A methionine in a surface loop, with an isoleucine and a second methionine just before it, gives this site a distinctly hydrophobic character. The target is a bacterial thioredoxin-like fold domain-containing protein, and the binder is a 126-residue nanobody.

Target sequence: MMQVKILSTPACGECAKAKKLLEEIKPQYPELVVEEVDMATPEGQEIISKYMIMSSPGVIINGELFSTGALDKQKLIEKLDNLK

Starting nanobody: QVQLVESGGGLVQAGGSLRLSCAVSGRTDSIGNVGWFRQAPGKEREFVATIDWSLGVTLYADSVKGRFTISRDTAKNMVFLQMNSLKIEDTALYYCAVDTIPEFRFAVEPEEYDYWGQGTQVTVSS

Predicted structure:
């Protein structure tokens, strides 16, 4: 089970890079499910409050905060590989 | 150069409500976060809540979640803190503060804030 939520804001360069990275690796992880949540929505505000997300993007994997800011490819792959 | 003036503090019984206001003036063209902090006697200044001026997204300290609501009125250059279900431990001098960070990022540490108000006292009695 690999459920990833990405919290983003409009006009956010690091958010765009993170989404592109997630799309790039998706063929290697057939169980990967990615949901994008806008920080300004009620759902986004609830997630910010729950995890104390301080910057964009916020990346949550299987209900645990994984990163904020720039998404690191190697750390992401290591995390997902451990979930196999 | 940003000037901040808090108002709305006072004495209130536990369980009651108060609404704090923060008037922001001066150079307001680069406001990032506007936040509320509090300081009880003998304690360090503690984060309460912050709002991103441009996006209106908010962040709260765990101790106030569900009880306090931060909001802003960009036309009036005002930030508000609605405090409900007040507890004795909410007694403190409340400050508003502004950072001028050019990118979106919540600021929760006092050191991240560039300009500060004089504070308004909130006293909660049993």
């Amino acid at each position: 089970m690999m459920q990833v939520k990405i919290l983003s804001t409009p006009a956010c360069g690091e958010c765009a890079k993170a989404k592109k990275l997630l799309e790039e690796i998706k063929p290697q992880y057939p169980e990967l499910v990615v949901e994008e949540v806008d920080m300004a929505t009620p759902e986004g505000q609830e997630i910010i409050s729950k995890y104390m997300i301080m910057s964009s993007p916020g990346v949550i994997i299987n209900g645990e905060l994984f990163s904020t800011g720039a998404l690191d490819k190697q750390k992401l792959i290591e995390k997902l590989d451990n979930l196999k | 150069q940003v000037q901040l003036v808090e108002s709305g503090g006072g004495l209130v019984q536990a369980g009651g409500s108060l609404r704090l206001s923060c008037a922001v003036s001066g150079r307001t063209d680069s406001i990032g976060n506007v936040g509320w902090f509090r300081q009880a006697p003998g304690k360090e200044r503690e984060f309460v809540a912050t709002i991103d001026w441009s996006l209106g997204v908010t962040l709260y300290a765990d101790s106030v979640k569900g009880r306090f609501t931060i909001s802003r009125d960009t036309a009036k250059n005002m930030v508000f803190l609605q405090m409900n279900s007040l507890k004795i431990e909410d007694t403190a001098l409340y400050y508003c503060a502004v950072d001028t960070i050019p990118e979106f990022r919540f600021a929760v540490e006092p050191e991240e804030y560039d300009y500060w108000g004089q504070g308004t006292q909130v006293t909660v009695s049993s």

Numbering runs sequentially along each chain and follows no antibody scheme. Every structure and every effect on binding described here comes from computation, not from experiment.

That methionine is target Met54. The site also includes Thr9, Met39, Ala40, Met52, Ile53, Ser55 and Ser56 in loops, and the helical residues Gln45, Ile48 and Ser49. The nanobody meets it with CDR2, CDR3 and framework Lys65. Each variant is built on and compared with the current lead, which is initially the starting design.

## Variant 1

Does a variant with Val57Ile, Leu59Ile, Phe104Asn and Phe106Met gain or lose affinity for the target?

It loses predicted affinity and is set aside. In the current lead, Val57 rests against target Ala40 and Gln45, and Leu59 against target Met52. Phe104 covers target Thr9, Met39, Ser55 and Ser56, while Phe106 lies on target Ile48 and Met54 and shares a backbone hydrogen bond with the latter. The variant has no reliable pose. Losing both aromatic rings is a plausible cause, but the four mutations cannot be separated.

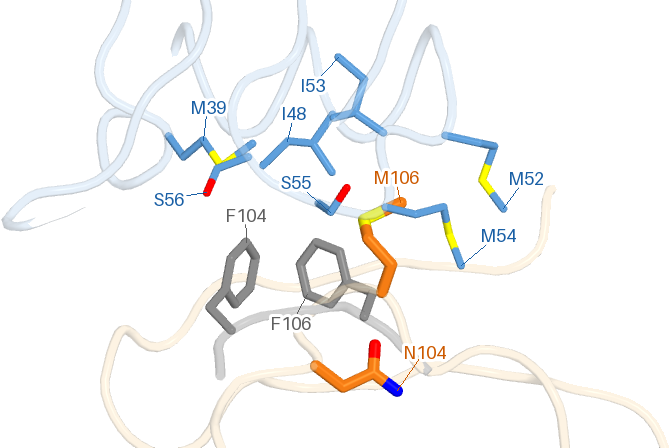
Phe104Asn and Phe106Met are laid onto the earlier pose, with old side chains gray, new ones orange, and target residues, including Met39, Ile48 and Met54, blue. Throughout, dashed lines are the polar contacts of just the one model drawn; the description keeps to bonds found in a majority of the models.

## Variant 2

What does Thr58Ile do to affinity for the target?

It raises predicted affinity greatly, and this variant becomes the current lead. Thr58 in CDR2 hydrogen-bonds to target Gln45 through both its backbone and its side chain. Isoleucine keeps the branched shape and the backbone bond but has no hydroxyl. The side-chain bond therefore seems dispensable, although the contacts do not explain the gain.

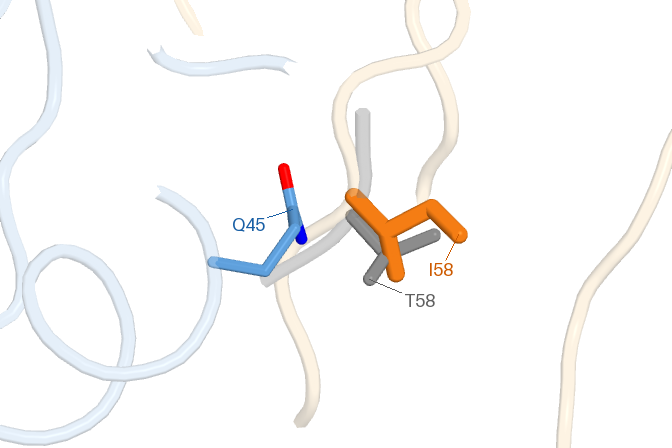
Thr58Ile is shown beside target Gln45.

## Variant 3

Is the nanobody a worse binder after Arg105Gln?

No, it is predicted to bind about as well, and the current lead stays. Arginine and glutamine alike only graze target Met54 and Ser55 from this CDR3 position, which suggests that the positive charge contributes little.

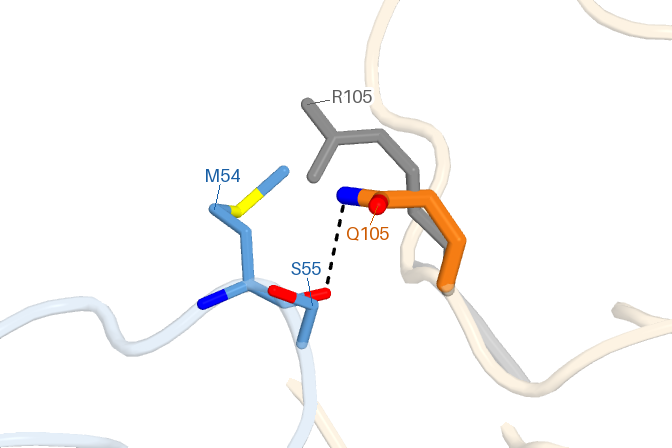
Arg105Gln is shown with target Met54 and Ser55.

## Variant 4

How do Arg105Gln and Pro110Asp together affect the thermodynamic favourability of binding?

Computed favourability falls sharply, and the pair is dropped. Residue 105 still brushes target Met54 and Ser55, and residue 110 has no lasting target contact in either form. Since Arg105Gln alone is neutral, the loss points to Pro110Asp. Proline restricts the backbone, so a more flexible, charged aspartate may unsettle CDR3.

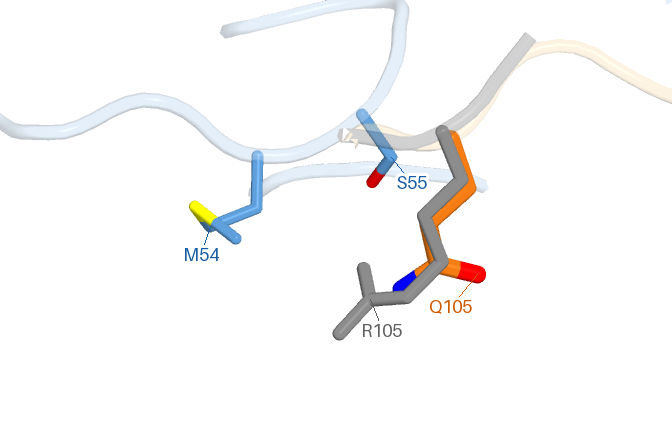
Arg105Gln, one mutation of the pair, appears beside target Met54 and Ser55.

## Variant 5

Is affinity gained or lost with Leu55Met, Ile58Phe, Leu59Ala and Phe104Tyr?

Much predicted affinity is lost, so the current lead stands. The variant cannot be placed on the target with confidence. Alanine removes most of a leucine that touches target Met52 and Met54, and tyrosine adds a hydroxyl to the ring lying on target Met39. Either could hurt, as could reshaping the side chains near target Thr9 and Gln45.

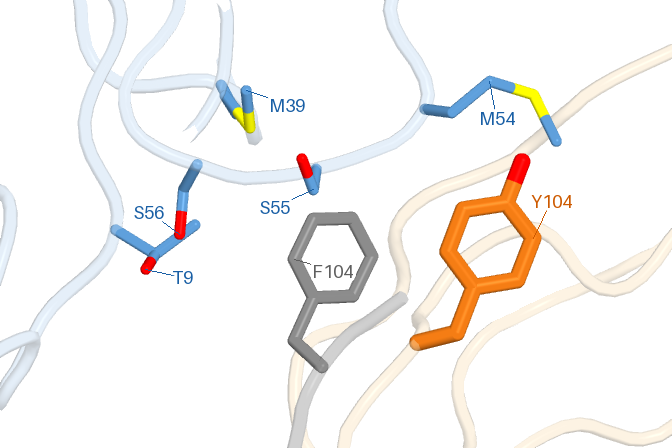
Phe104Tyr is laid onto the earlier pose near target Thr9, Met39, Ser55 and Ser56.

## Variant 6

What happens to affinity with Val57Leu?

Predicted affinity is essentially unchanged, and the current lead keeps its valine. Both side chains sit against target Met39 and Ala40. This nonpolar patch apparently accepts an extra carbon without rewarding it.

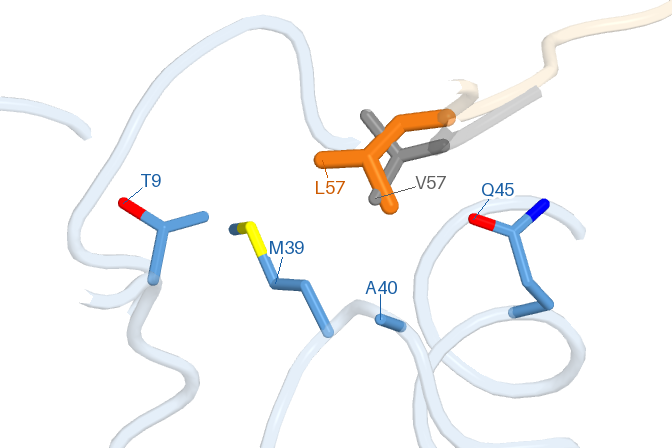
Val57Leu is shown among target Thr9, Met39, Ala40 and Gln45.

## Variant 7

Do Leu55Val, Ile58Leu, Phe104Trp and Arg105Leu make a worse binder than the current lead?

Yes, binding is predicted to be far worse, and none is kept. The mutations shorten the side chain on target Thr9, shift the branching near target Gln45, enlarge the ring on target Met39 and make binder position 105 nonpolar. With no trustworthy pose, the loss cannot be assigned to any one of them.

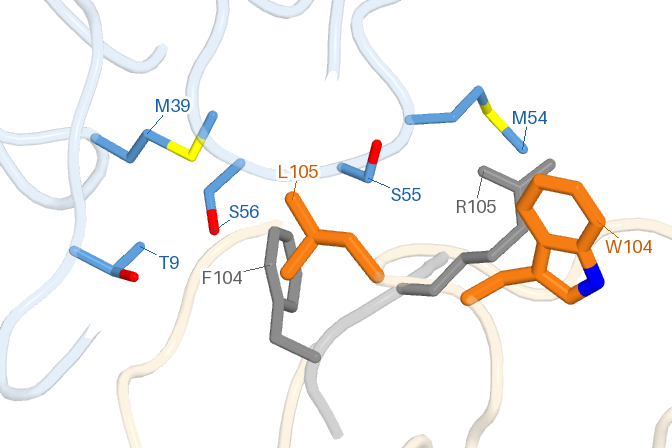
Phe104Trp and Arg105Leu are laid onto the earlier pose near target Thr9, Met39, Met54 and Ser55.

## Variant 8

How does the favourability of binding respond to Arg105Val?

It drops steeply in the prediction, and the mutation is rejected. Arginine makes only glancing contact with target Met54 and Ser55, yet valine leaves the complex without a dependable pose. Lost charge is an unlikely cause, because glutamine is tolerated. Valine branches right next to the backbone and may distort the stretch that presents binder Phe104 and Phe106.

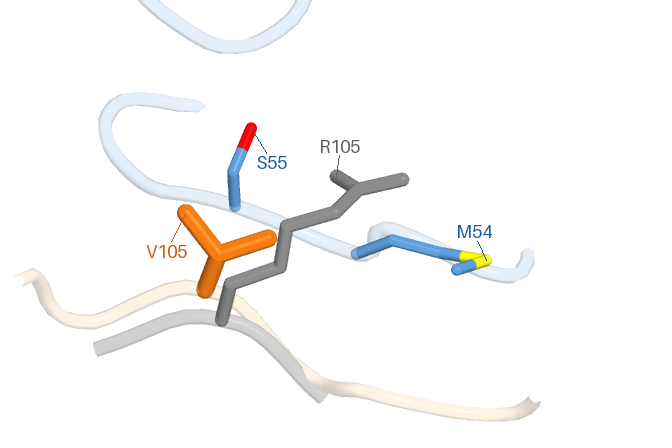
Arg105Val is shown with target Met54 and Ser55.

## Variant 9

Does Leu55Phe gain or lose affinity relative to the current lead?

It loses a great deal of predicted affinity, so leucine stays. Binder Leu55 leans on target Thr9, whereas the phenylalanine variant has no well-defined placement. A broad, rigid ring may fit poorly where the smaller aliphatic side chain sits.

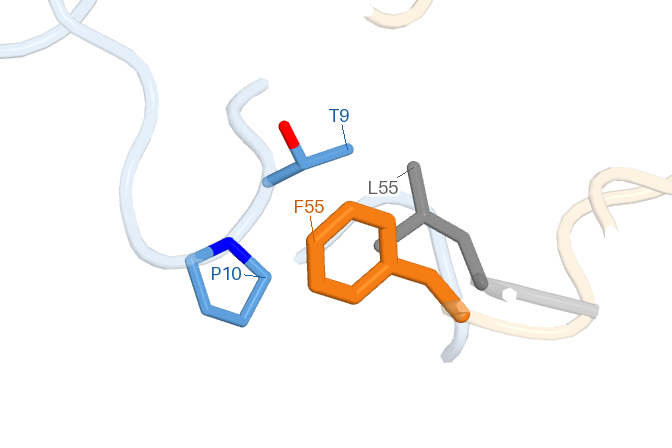
Leu55Phe is shown near target Thr9 and Pro10.

## Variant 10

What do Asp29Ser, Val57Leu, Arg105Gln and Val108Ile do to affinity?

They raise predicted affinity, and all four pass into the current lead. Residue 29 in CDR1 remains without a stable target contact, residue 57 stays on target Met39 and Ala40, and residue 105 still skims target Met54 and Ser55. Ile108 meets target Met54 as valine does, perhaps covering it more fully. Val57Leu and Arg105Gln are each neutral alone, so the gain may come from the other two mutations or from the combination.

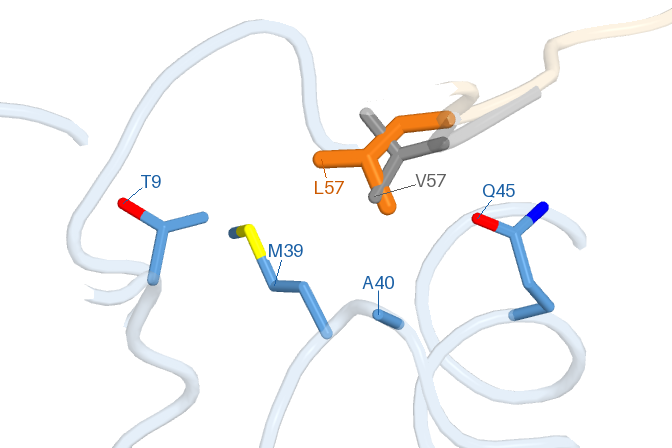
Val57Leu appears with target Thr9, Met39, Ala40 and Gln45.

## Variant 11

Is binding worse after Asp52Trp and Ile101Ala?

No, it is predicted to be better, and both mutations join the current lead. Neither binder position touches the target consistently, before or after, so direct contacts offer no explanation. The pair may alter how CDR2 and CDR3 settle. In the resulting model, binder Gln105 hydrogen-bonds to the backbone of target Met54 and Phe104 no longer rests on target Thr9, but neither mutation can be credited alone.

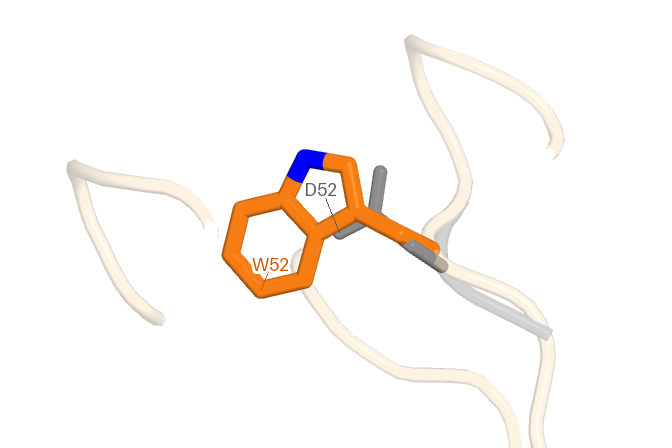
Asp52Trp is shown with no target residue near enough to draw.

## Variant 12

How is the favourability of binding affected by Ile58Arg, Leu59Trp, Gln105Phe and Phe106Ile?

Computed favourability goes far down, and the current lead is unchanged. Phenylalanine at 105 cannot make glutamine's side-chain hydrogen bond, and isoleucine at 106 removes the ring from target Ile48 and Met54. CDR2 also acquires a charge near target Gln45 and bulk near target Met52. No reliable pose emerges to distinguish these possible causes.

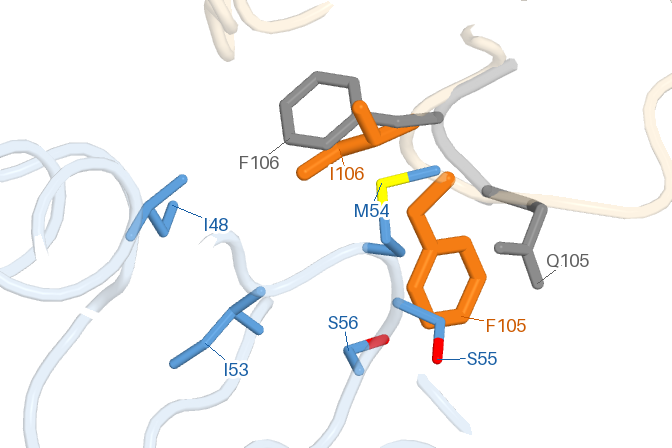
Gln105Phe and Phe106Ile are laid onto the earlier pose beside target Ile48, Ile53, Met54 and Ser55.

## Variant 13

Does the nanobody gain or lose affinity with Leu55Ile and Phe104Trp?

It suffers a large predicted loss, and both mutations are discarded. Ile55 retains leucine's contact with target Thr9. Trp104 keeps target Met39, Ser55 and Ser56 and also reaches Met54, so touching more of the target does not ensure a better fit. The larger ring may crowd the site, or isoleucine's branching may suit CDR2 poorly.

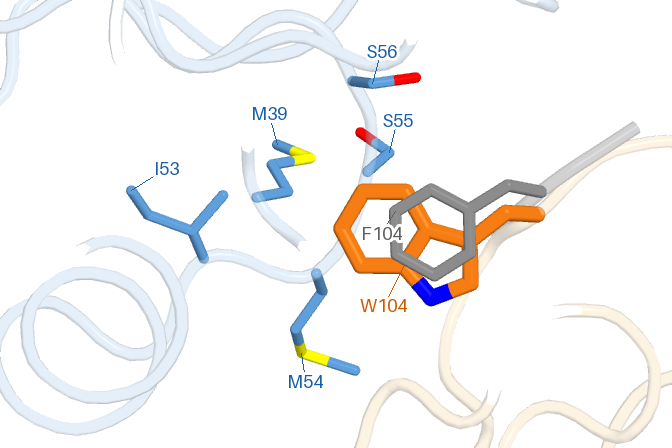
Phe104Trp is shown with target Met39, Ile53, Met54, Ser55 and Ser56.

## Variant 14

What becomes of affinity with Ile58Gln, Leu59Met, Phe104Val and Ile108Tyr?

Predicted affinity is much lower, and the current lead holds. The variant's pose is uncertain, so only the old contacts offer clues. Valine is probably too small to span target Met39, Ser55 and Ser56, and tyrosine may be too large against target Met54. The mutations near target Gln45 and Met52 could also contribute.

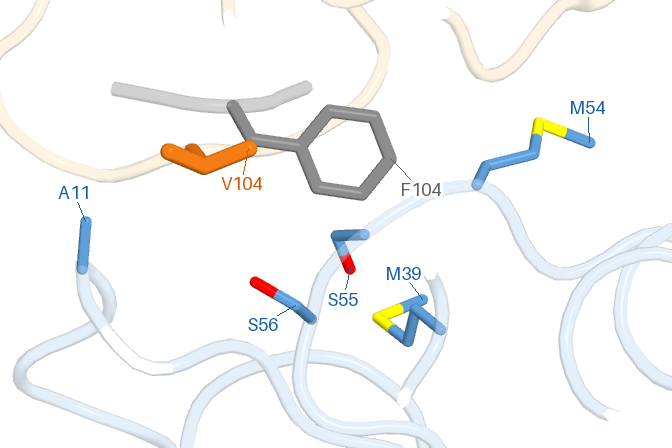
Phe104Val is shown with target Ala11, Met39, Met54, Ser55 and Ser56.

## Variant 15

Does Leu59Val leave the nanobody a worse binder?

Yes, it is expected to bind far worse, and leucine is retained. Both residues touch target Met52, but valine is shorter and branches closer to the backbone. It probably fits the methionine less snugly, even though the contact survives.

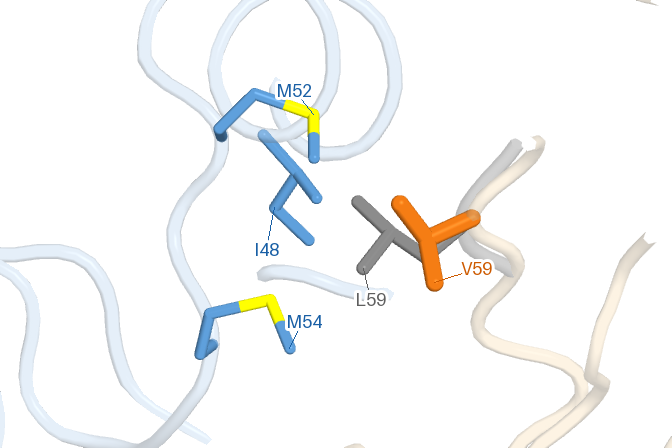
Leu59Val is shown beside target Ile48, Met52 and Met54.

## Variant 16

How does Leu57Asn change the favourability of binding?

Modelled favourability declines greatly, and the mutation is not kept. Leucine lies against target Met39 and Ala40. Asparagine keeps Met39, loses Ala40 and forms a hydrogen bond to target Thr9, while binder Leu55 picks up target Pro10. These additions apparently fail to repay the lost nonpolar contact and the cost of stripping water from an amide.

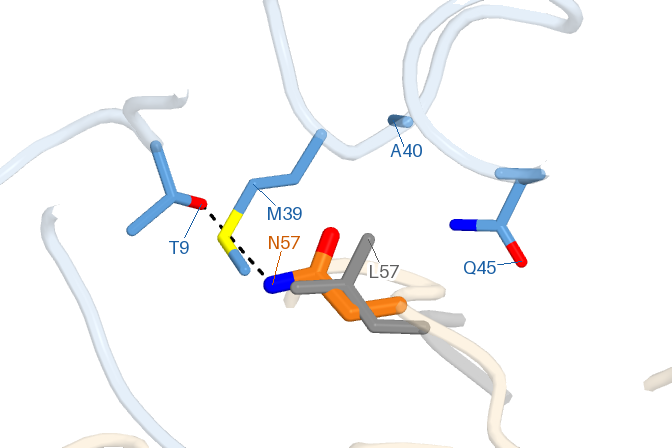
Leu57Asn is shown among target Thr9, Met39, Ala40 and Gln45.

## Variant 17

Is affinity gained or lost with Leu55Phe, Ala101Ser, Glu103Phe and Gln105Gly?

A large loss is predicted, and the variant is set aside. It cannot be positioned reliably. Leu55Phe, next to target Thr9, is already harmful alone in an earlier lead. Glycine at 105 removes the side chain that bonds to target Met54 and may loosen CDR3. Binder residues 101 and 103 have no persistent target contact in the current lead, and their share is unknown.

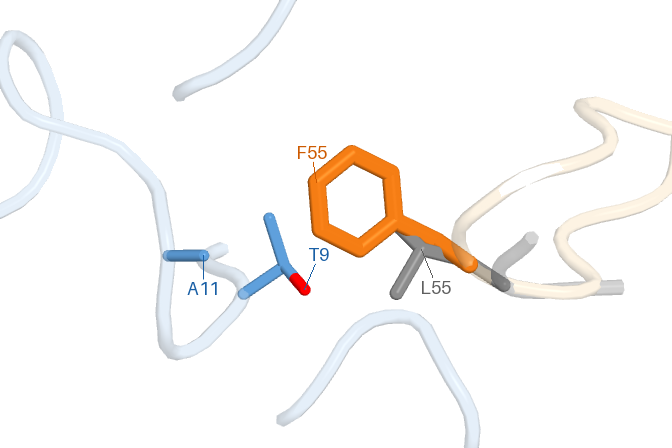
Leu55Phe is shown near target Thr9 and Ala11.

## What the target wants

The best design overall is variant 11, predicted to bind far better than the start. It carries Asp29Ser, Asp52Trp, Val57Leu, Thr58Ile, Ile101Ala, Arg105Gln and Val108Ile.

Final nanobody: QVQLVESGGGLVQAGGSLRLSCAVSGRTSSIGNVGWFRQAPGKEREFVATIWWSLGLILYADSVKGRFTISRDTAKNMVFLQMNSLKIEDTALYYCAVDTAPEFQFAIEPEEYDYWGQGTQVTVSS

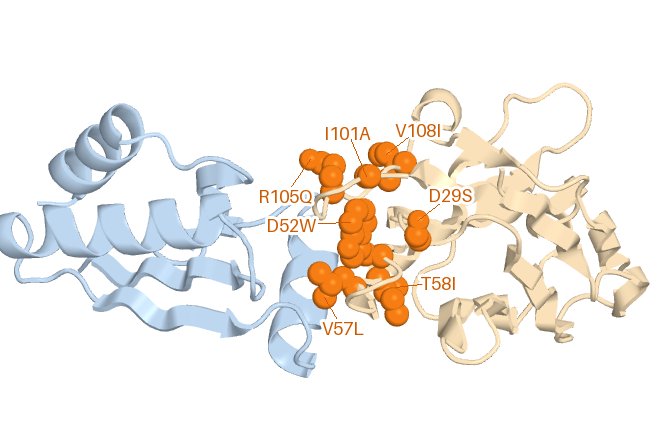
The final complex is shown with the target pale blue, the binder pale orange and the side chains that differ from the start as orange spheres.

The predictions favor closely sized hydrophobic side chains against the target's methionines. In CDR3, that means Phe104 on target Met39, Ser55 and Ser56, Phe106 on target Ile48 and Met54, and Ile108 on target Met54. In CDR2, it means Leu55 on target Thr9, leucine or valine at 57 on target Met39 and Ala40, and Leu59 on target Met52. Isoleucine is strongly preferred to threonine at binder position 58.

The modelled hydrogen bonds all involve a backbone: binder Ile58 bonds to target Gln45, Lys65 to target Ser49, and Gln105 and Phe106 to target Met54. Position 105 suits a long polar side chain, either glutamine or arginine. Away from the contacts, the predictions favor keeping binder Pro110 and taking Trp52 and Ala101 as a pair.

They argue against phenylalanine at 55, asparagine at 57 and valine at 59 or 105. Every variant that replaces Phe104 or Phe106 also fares worse, though always alongside other mutations, so keeping both rings is the cautious reading of the predictions.